Student: The target is a SnoaL-like polyketide cyclase from Pseudomonadota.

Target sequence: MDRRHLLAGFSLAGLAAQALSSPAANAQEPSAGRQLIDKFAATLSAHDIEAFAALFADSYVNHQVSAAAPVPTSIPPKKASVGFFAARLKGLPDLRVTVEVELATNDMAAASFLYEGTHTATYLGVPATGRRLRFTSCDIFRIADGKFTEHWGMGDIAGVMAQLKG

Starting nanobody: QVQLVESGGGVVQAGGSLRLSCAASGSGFKIIIMAWYRQAPGNVRRLVAAITARTGKTNYEDSVRGRFTISRDNAENTVSLQMNSLKPEDTAIYYCNVVSVYRSTWRVFESWGQGTQVTVSS

Folding the sequences together gives this model.
Amino acid sequence: MDRRHLLAGFSLAGLAAQALSSPAANAQEPSAGRQLIDKFAATLSAHDIEAFAALFADSYVNHQVSAAAPVPTSIPPKKASVGFFAARLKGLPDLRVTVEVELATNDMAAASFLYEGTHTATYLGVPATGRRLRFTSCDIFRIADGKFTEHWGMGDIAGVMAQLKG
Amino acid sequence: QVQLVESGGGVVQAGGSLRLSCAASGSGFKIIIMAWYRQAPGNVRRLVAAITARTGKTNYEDSVRGRFTISRDNAENTVSLQMNSLKPEDTAIYYCNVVSVYRSTWRVFESWGQGTQVTVSS
């Protein structure tokens, strides 16, 4: 609670302007979903695959169907998703992930993520090209007990392949 | 805002050593990752090493593994890069990078140092 009441580290200085009338009404507490979305981007940007994996429940289910990156059906969905991102971190050792837009409810969260990195190791079957990649995804998650439990989404894998082929 | 002060660059003969240091200061944030990047002339900036604030786990570019060591002093928010067995191809501008969250929102942001030159002569 104390950190959430400390508005000094956030730019609320403009309140004095007028306000008489209008203190910043955005002192809204971060939801668990917003925190998880932000940690999704933070842990990948830090190349910390263990911290990334910890954001997902062991019961995690991935509803996304992707023709360009089919999900293995022989392993648990959490392991499949973590492995997908581990491969991305390996192919793009300087990967940064930023949150462009995020929304959350009590039990759902959604985000647009931007991925940027340099292709300096084999990725998606393509040997290193040295090219700078930039692509997005849109992702929707169900949240329970402080973890992601379900996922729907769409990534730009076809766009990634086009950037790799140049 | 995070402010970063880098030090320790310079000129050294191949086979030599250098230690880079970066001190982070400011308020309103929590550091989650500290890292070093480098950029050689005509090339993109690339990750050299990173260390997580929470667990101290490290990640290294393959070409420096076993020669470079990243370490962090939690009490002073300082990250260091010990560079041993230096080679001419290690010549680059080295940048300190800090990944943080705002204490009020948990949104991620990055901060960068101004860079310090490392030159390894053959």

Tutor: All the structures and binding effects we discuss are computed by a model, not measured in a laboratory.

Student: Numbering sequentially along each chain, the first mutant has R54->D in the nanobody's CDR2 and R107->H in CDR3. What do these arginines touch, and is binding enhanced?

Tutor: Their partners are unknown, because the starting design cannot be placed reliably on the target. Predicted binding is diminished. The mutant reverses one charge and largely removes another, but it has no reliable placement either, so neither change can be singled out.

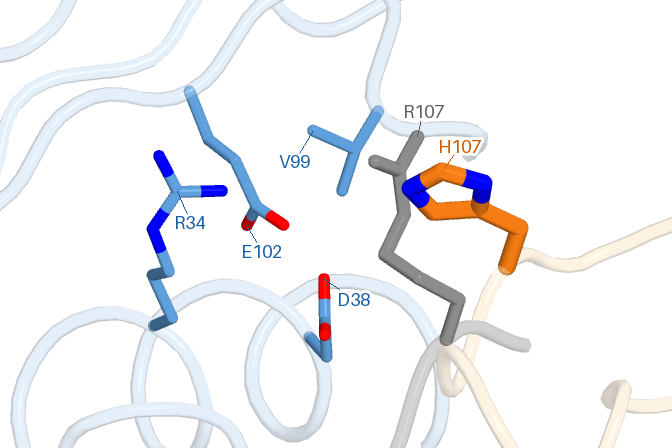
R107->H near target R34, D38, V99 and E102, with the old side chain gray, the new one orange and target residues blue. The close-ups each come from a single predicted structure, whose polar contacts are dashed; some don't hold up in repeat predictions, and the text doesn't count them.

Student: Is complex formation favoured by V99->I with R107->W, at CDR3 positions without known partners?

Tutor: It is predicted to be disfavoured. The added hydrophobic bulk brings no dependable pose, and we keep the starting design.

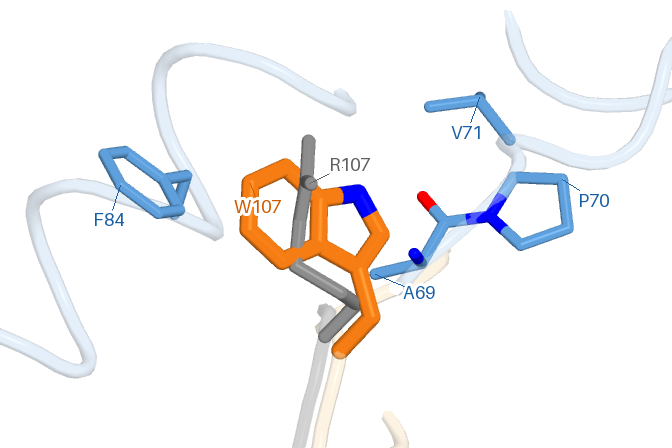
R107->W near target A69, P70, V71 and F84, with the old binder overlaid on the new pose.

Student: Does R107->N alone gain or lose affinity?

Tutor: It loses predicted affinity. Asparagine is shorter and neutral, but the docking stays too uncertain to show why that matters.

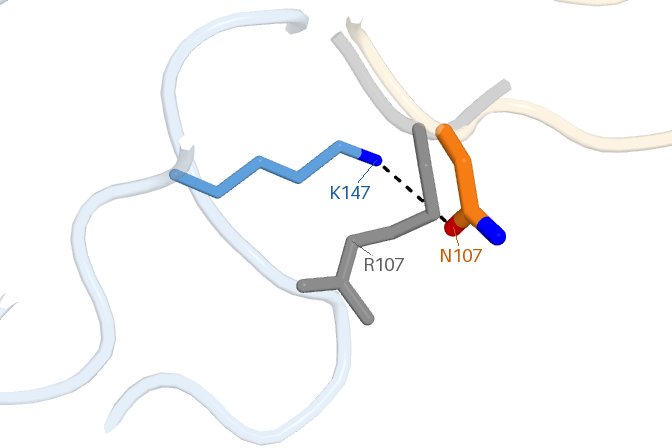
R107->N near target K147, with the old binder overlaid on the new pose.

Student: Would trimming that side chain to a methyl group, R107->A, loosen the nanobody's grip?

Tutor: Yes, its modelled grip would loosen. There are still no trustworthy contacts to explain it.

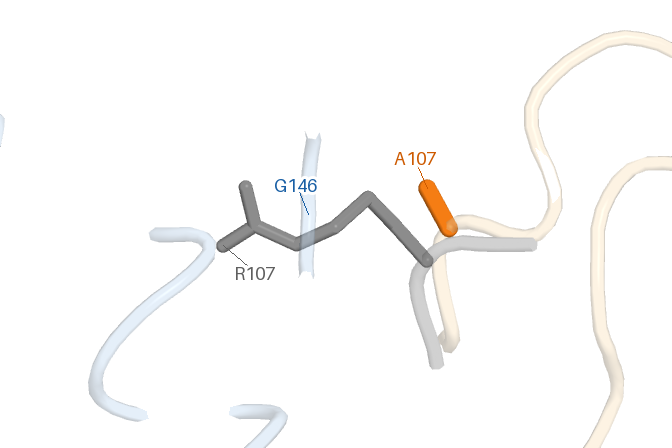
R107->A near target G146, with the old binder overlaid on the new pose.

Student: T55 in CDR2 has no assigned partner either. Is binding enhanced by T55->I with R107->F?

Tutor: No, it is diminished in the prediction. Both positions become hydrophobic, yet the complex remains ill defined, and the cost could come from either.

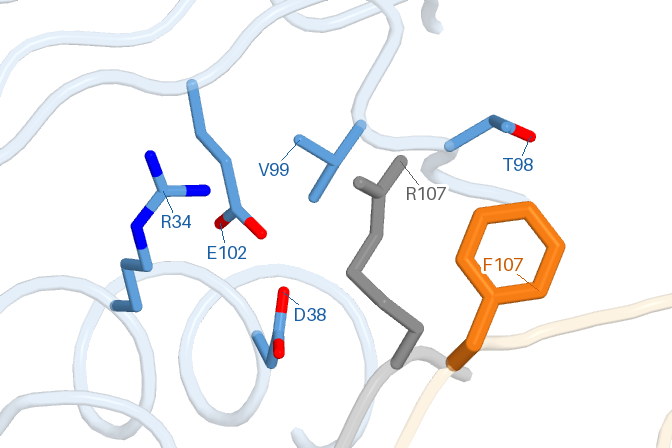
R107->F near target R34, D38, T98, V99 and E102.

Student: E110->Q neutralises a CDR3 acid whose contacts are unknown. Is the complex favoured?

Tutor: The model disfavours it. Glutamine keeps nearly the same shape, so the charge may matter, though no reliable pose supports that inference.

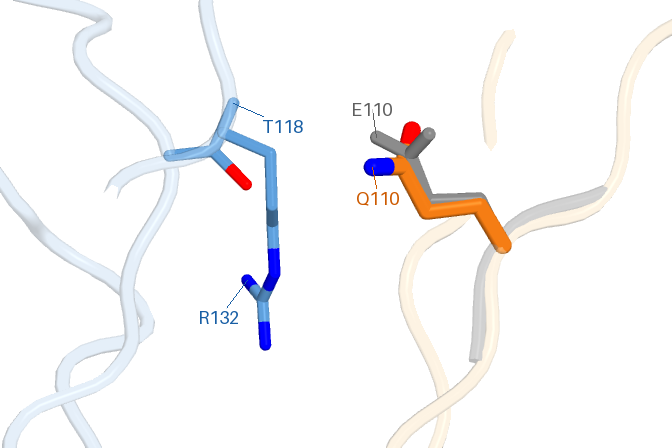
E110->Q near target T118 and R132, with the old binder overlaid on the new pose.

Student: What happens to affinity with N97->Q, at the base of CDR3, plus R107->T?

Tutor: Neither original residue has an established contact, and computed affinity falls. The mutant's position is uncertain too. Every mutant replacing R107 has fared worse, whatever the new chemistry, which hints that arginine is useful in the starting design.

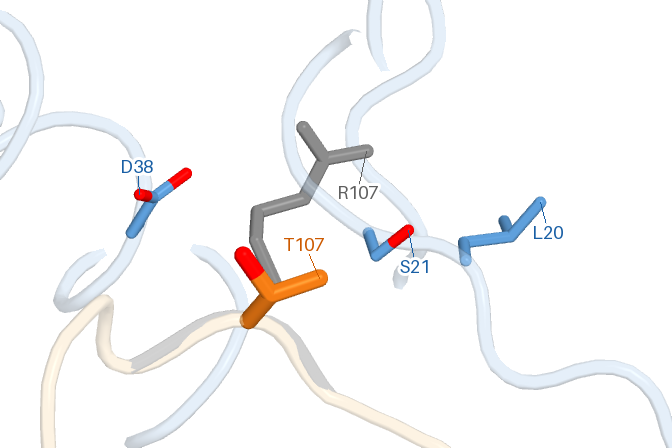
R107->T near target L20, S21 and D38, with the old binder overlaid on the new pose.

Student: V108->G removes a CDR3 side chain with no known partner. Would the grip slacken?

Tutor: Yes, according to the model. Glycine could make the loop floppier, but without a settled pose that is conjecture.

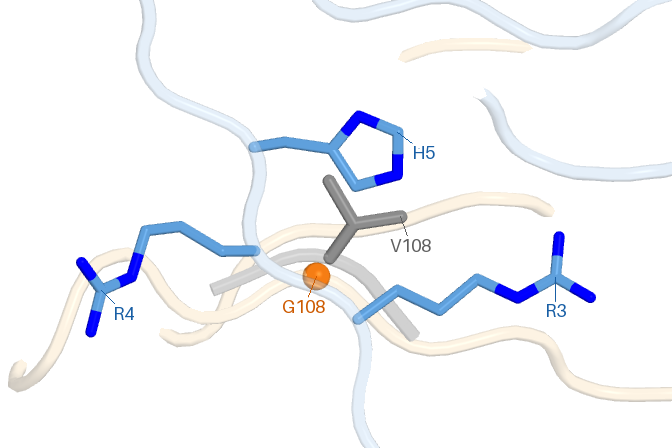
V108->G near target R3, R4 and H5, with the old binder overlaid on the new pose.

Student: Is binding enhanced by R103->N, at another CDR3 arginine we cannot place?

Tutor: No, predicted binding is weaker. No credible interface emerges to tell us why.

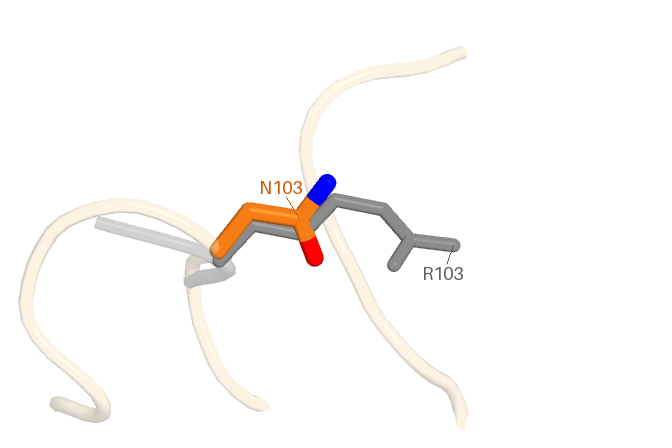
R103->N, with the old binder overlaid on the new pose and no target residue close enough to draw.

Student: Does a hydrophobic residue there, R103->L, favour the complex?

Tutor: It is computed to disfavour it, again without a clear pose. Both replacements remove a positive charge, a possible common cause.

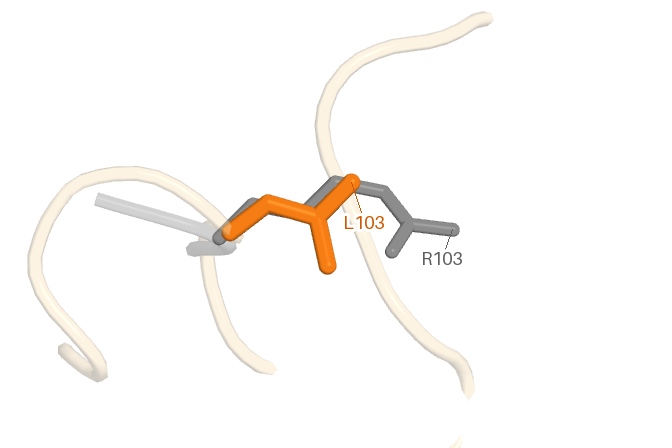
R103->L, with the old binder overlaid on the new pose and no target residue close enough to draw.

Student: Returning to the unplaced glutamate, does E110->A gain or lose affinity?

Tutor: It is expected to lose affinity, and the docking remains unresolved. Like glutamine, alanine gives up the negative charge.

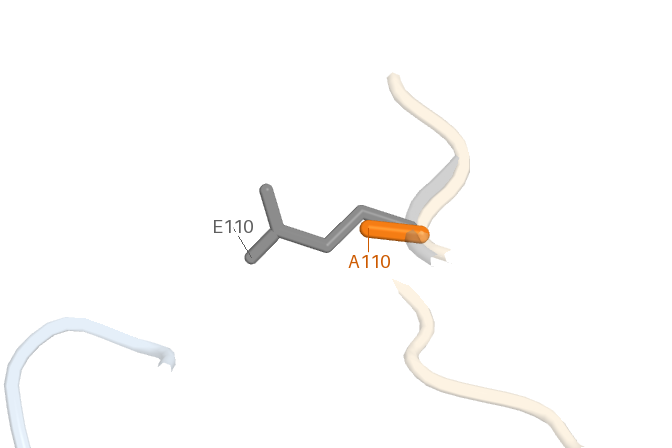
E110->A, with the old binder overlaid on the new pose and no target residue close enough to draw.

Student: Would W106->T, shrinking a CDR3 residue of unknown role, weaken the hold?

Tutor: Yes, the modelled hold weakens. A broad aromatic surface is lost, but we cannot tell what it might have covered. The starting design stays.

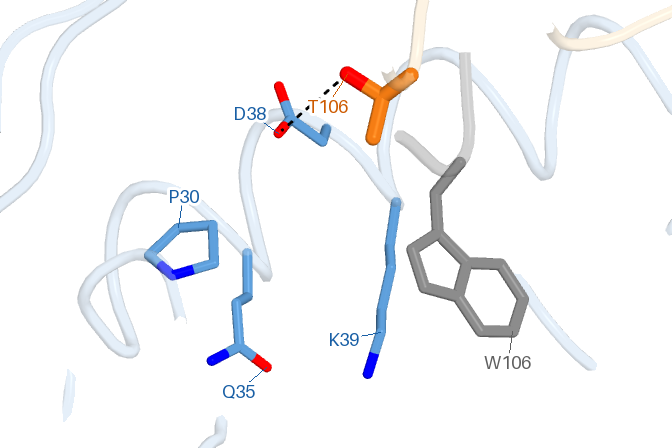
W106->T near target P30, Q35, D38 and K39.

Student: G28 in CDR1 also lacks a known partner. Is binding enhanced by G28->N?

Tutor: Yes, predicted binding is greatly enhanced, and the nanobody now has an interpretable pose. N28 itself makes no consistent contact with the target, so its contacts don't explain the gain. Replacing a flexible glycine may steady CDR1 and help position neighbouring residues. This mutant becomes the working design.

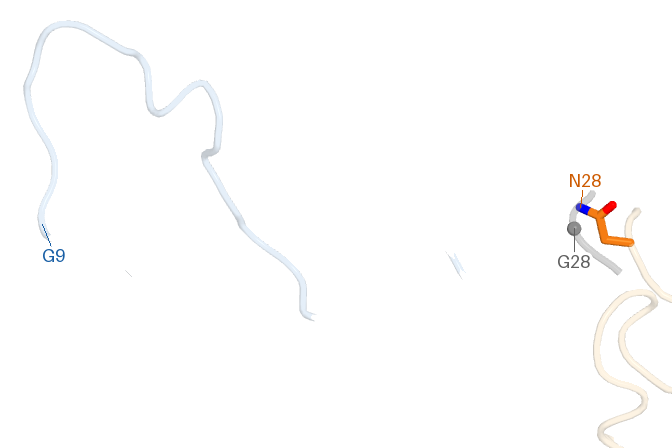
G28->N near target G9.

Student: In the working design, binder E110 forms a salt bridge with target R96. Is complex formation favoured by E110->N?

Tutor: It is disfavoured in the model. The nanobody adopts a different pose, with N110 hydrogen bonding to target Q35 and K39 and resting against Q35. The charge pairing with R96 probably helped anchor the previous arrangement, so we retain E110.

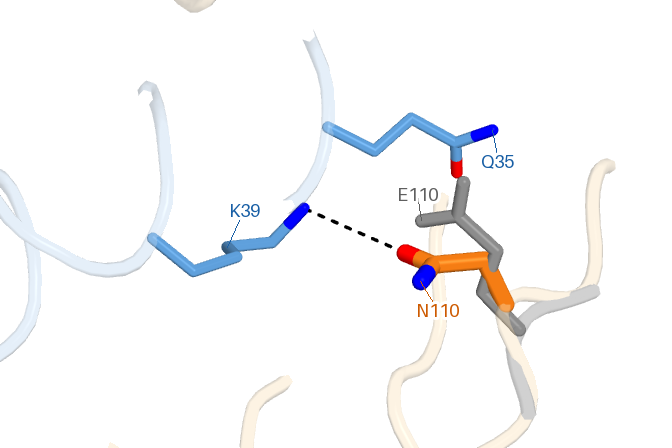
E110->N near target Q35 and K39, with the old binder overlaid on the new pose.

Student: The next mutant combines I33->R in CDR1 with E110->N. Binder I33 lies against target A46, while E110 has that salt bridge. Does it gain or lose affinity?

Tutor: It gains a great deal of predicted affinity and becomes the working design. R33 still lies against A46, but also reaches target H47 and hydrogen bonds to the backbone of P93. N110 now packs against target R96 and hydrogen bonds to it.

Elsewhere, binder I32 meets target A42, and binder T52 contacts D48 and hydrogen bonds to the A46 backbone. Binder I32 and V108 both leave target S45.

Since E110->N alone fares worse, the gain in this pair points to I33->R. Arginine's long stalk can preserve nonpolar packing while its tip reaches a backbone carbonyl, plausibly tying the target's helix to a nearby loop. We don't know how R33 would fare alongside E110.

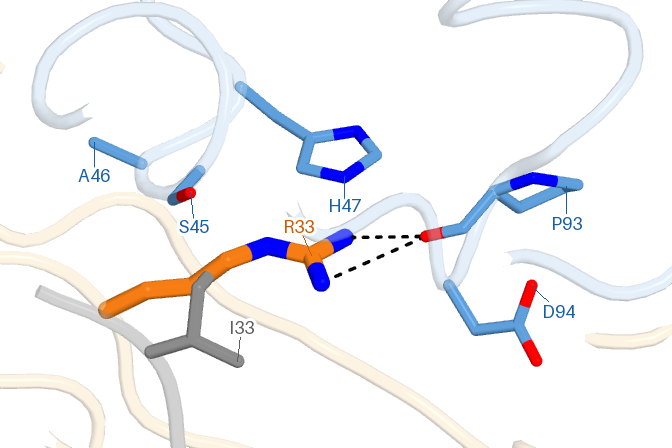
I33->R near target S45, A46, H47, P93 and D94.

Student: Binder V99 only grazes target S45 and R96. Would V99->D loosen the grip?

Tutor: No, the predicted grip stays about the same. D99 forms a salt bridge with R96, while framework Y37 loses its packing against target D94. That loss, or the cost of stripping water from a charge, may offset the new bond. The working design keeps V99.

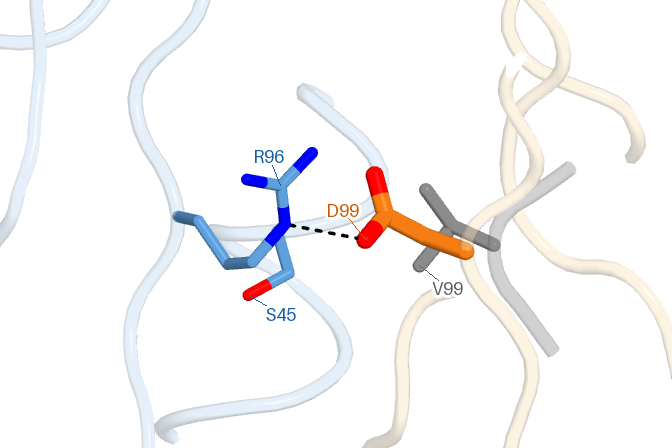
V99->D near target S45 and R96.

Student: Binder N110 packs against target R96 and hydrogen bonds to it. Is binding enhanced by N110->A?

Tutor: No, it is essentially unaltered in the prediction. Alanine loses the hydrogen bond but still touches R96, and binder I32 and V108 regain contact with target S45. The bond seems dispensable once R33 is present, or the extra packing compensates. We keep N110.

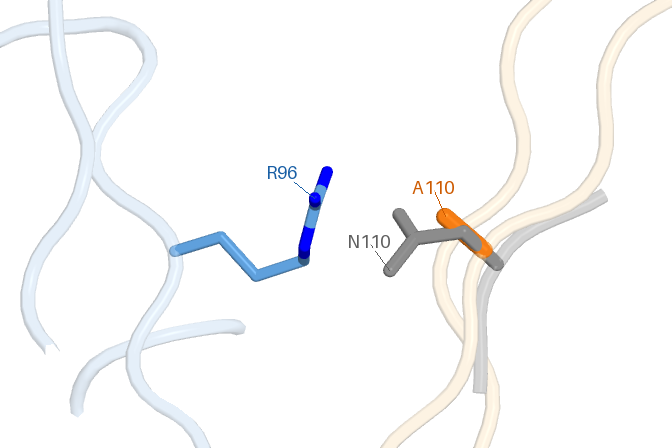
N110->A near target R96.

Student: Is the complex favoured by R33->S with V99->I? R33 contacts target A46, H47 and the P93 backbone, while V99 just brushes S45 and R96.

Tutor: It is strongly disfavoured in the model, and the nanobody no longer docks reliably. Serine is too short to span the same distance, so losing R33 is the likelier cause. However, the bulkier I99 could contribute, and neither change is isolated here.

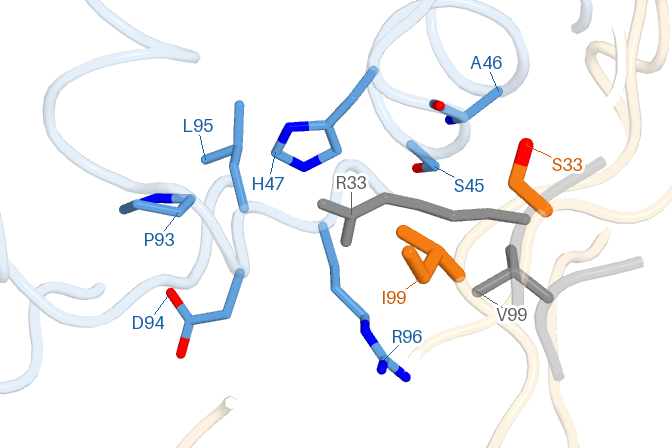
R33->S and V99->I near target S45, A46, H47 and P93 through R96, with the mutant overlaid on the earlier design's pose.

Student: Which design is best overall?

Tutor: The one carrying G28->N, I33->R and E110->N. Its predicted binding is far better than the start's, and its modelled interface is confident.

Final sequence: QVQLVESGGGVVQAGGSLRLSCAASGSNFKIIRMAWYRQAPGNVRRLVAAITARTGKTNYEDSVRGRFTISRDNAENTVSLQMNSLKPEDTAIYYCNVVSVYRSTWRVFNSWGQGTQVTVSS

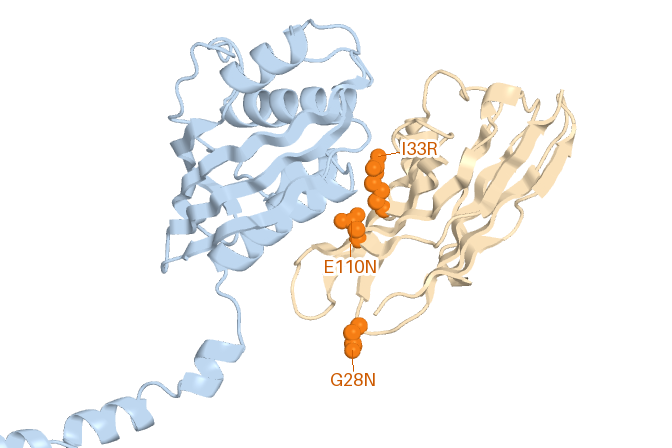
The whole final complex, with the target pale blue, the binder pale orange and side chains that differ from the start as orange spheres.

Student: What does this target want from a binder?

Tutor: The predictions favor a long side chain with a hydrogen-bond donor at binder position 33, like arginine, covering target A46 and H47 and reaching the P93 backbone. They also favor asparagine over glycine at 28, apparently for an indirect reason.

Along the target's helix, the model places nonpolar side chains: binder I32 against A42 and A46, V108 against A42, and W106 against D38 and K39. In CDR2, T52 hydrogen bonds to the backbone of A46 and H47, and positively charged R54 pairs with acidic D48 and E50. Framework L47 covers target P93 and D94, and Y37 also rests on D94. Binder Y37, N97 and N110 offer polar groups to target R96. Apart from N110, these supporting residues are never varied in the final pose, so their importance is inferred.

With R33 present, position 110 tolerates asparagine or alanine, and an extra salt bridge from 99 brings no clear predicted gain. The predictions argue against removing the charge of E110 while 33 is still isoleucine, and against shortening R33 to serine together with V99->I. More tentatively, because those poses are uncertain, they favor leaving R103 and R107 in place.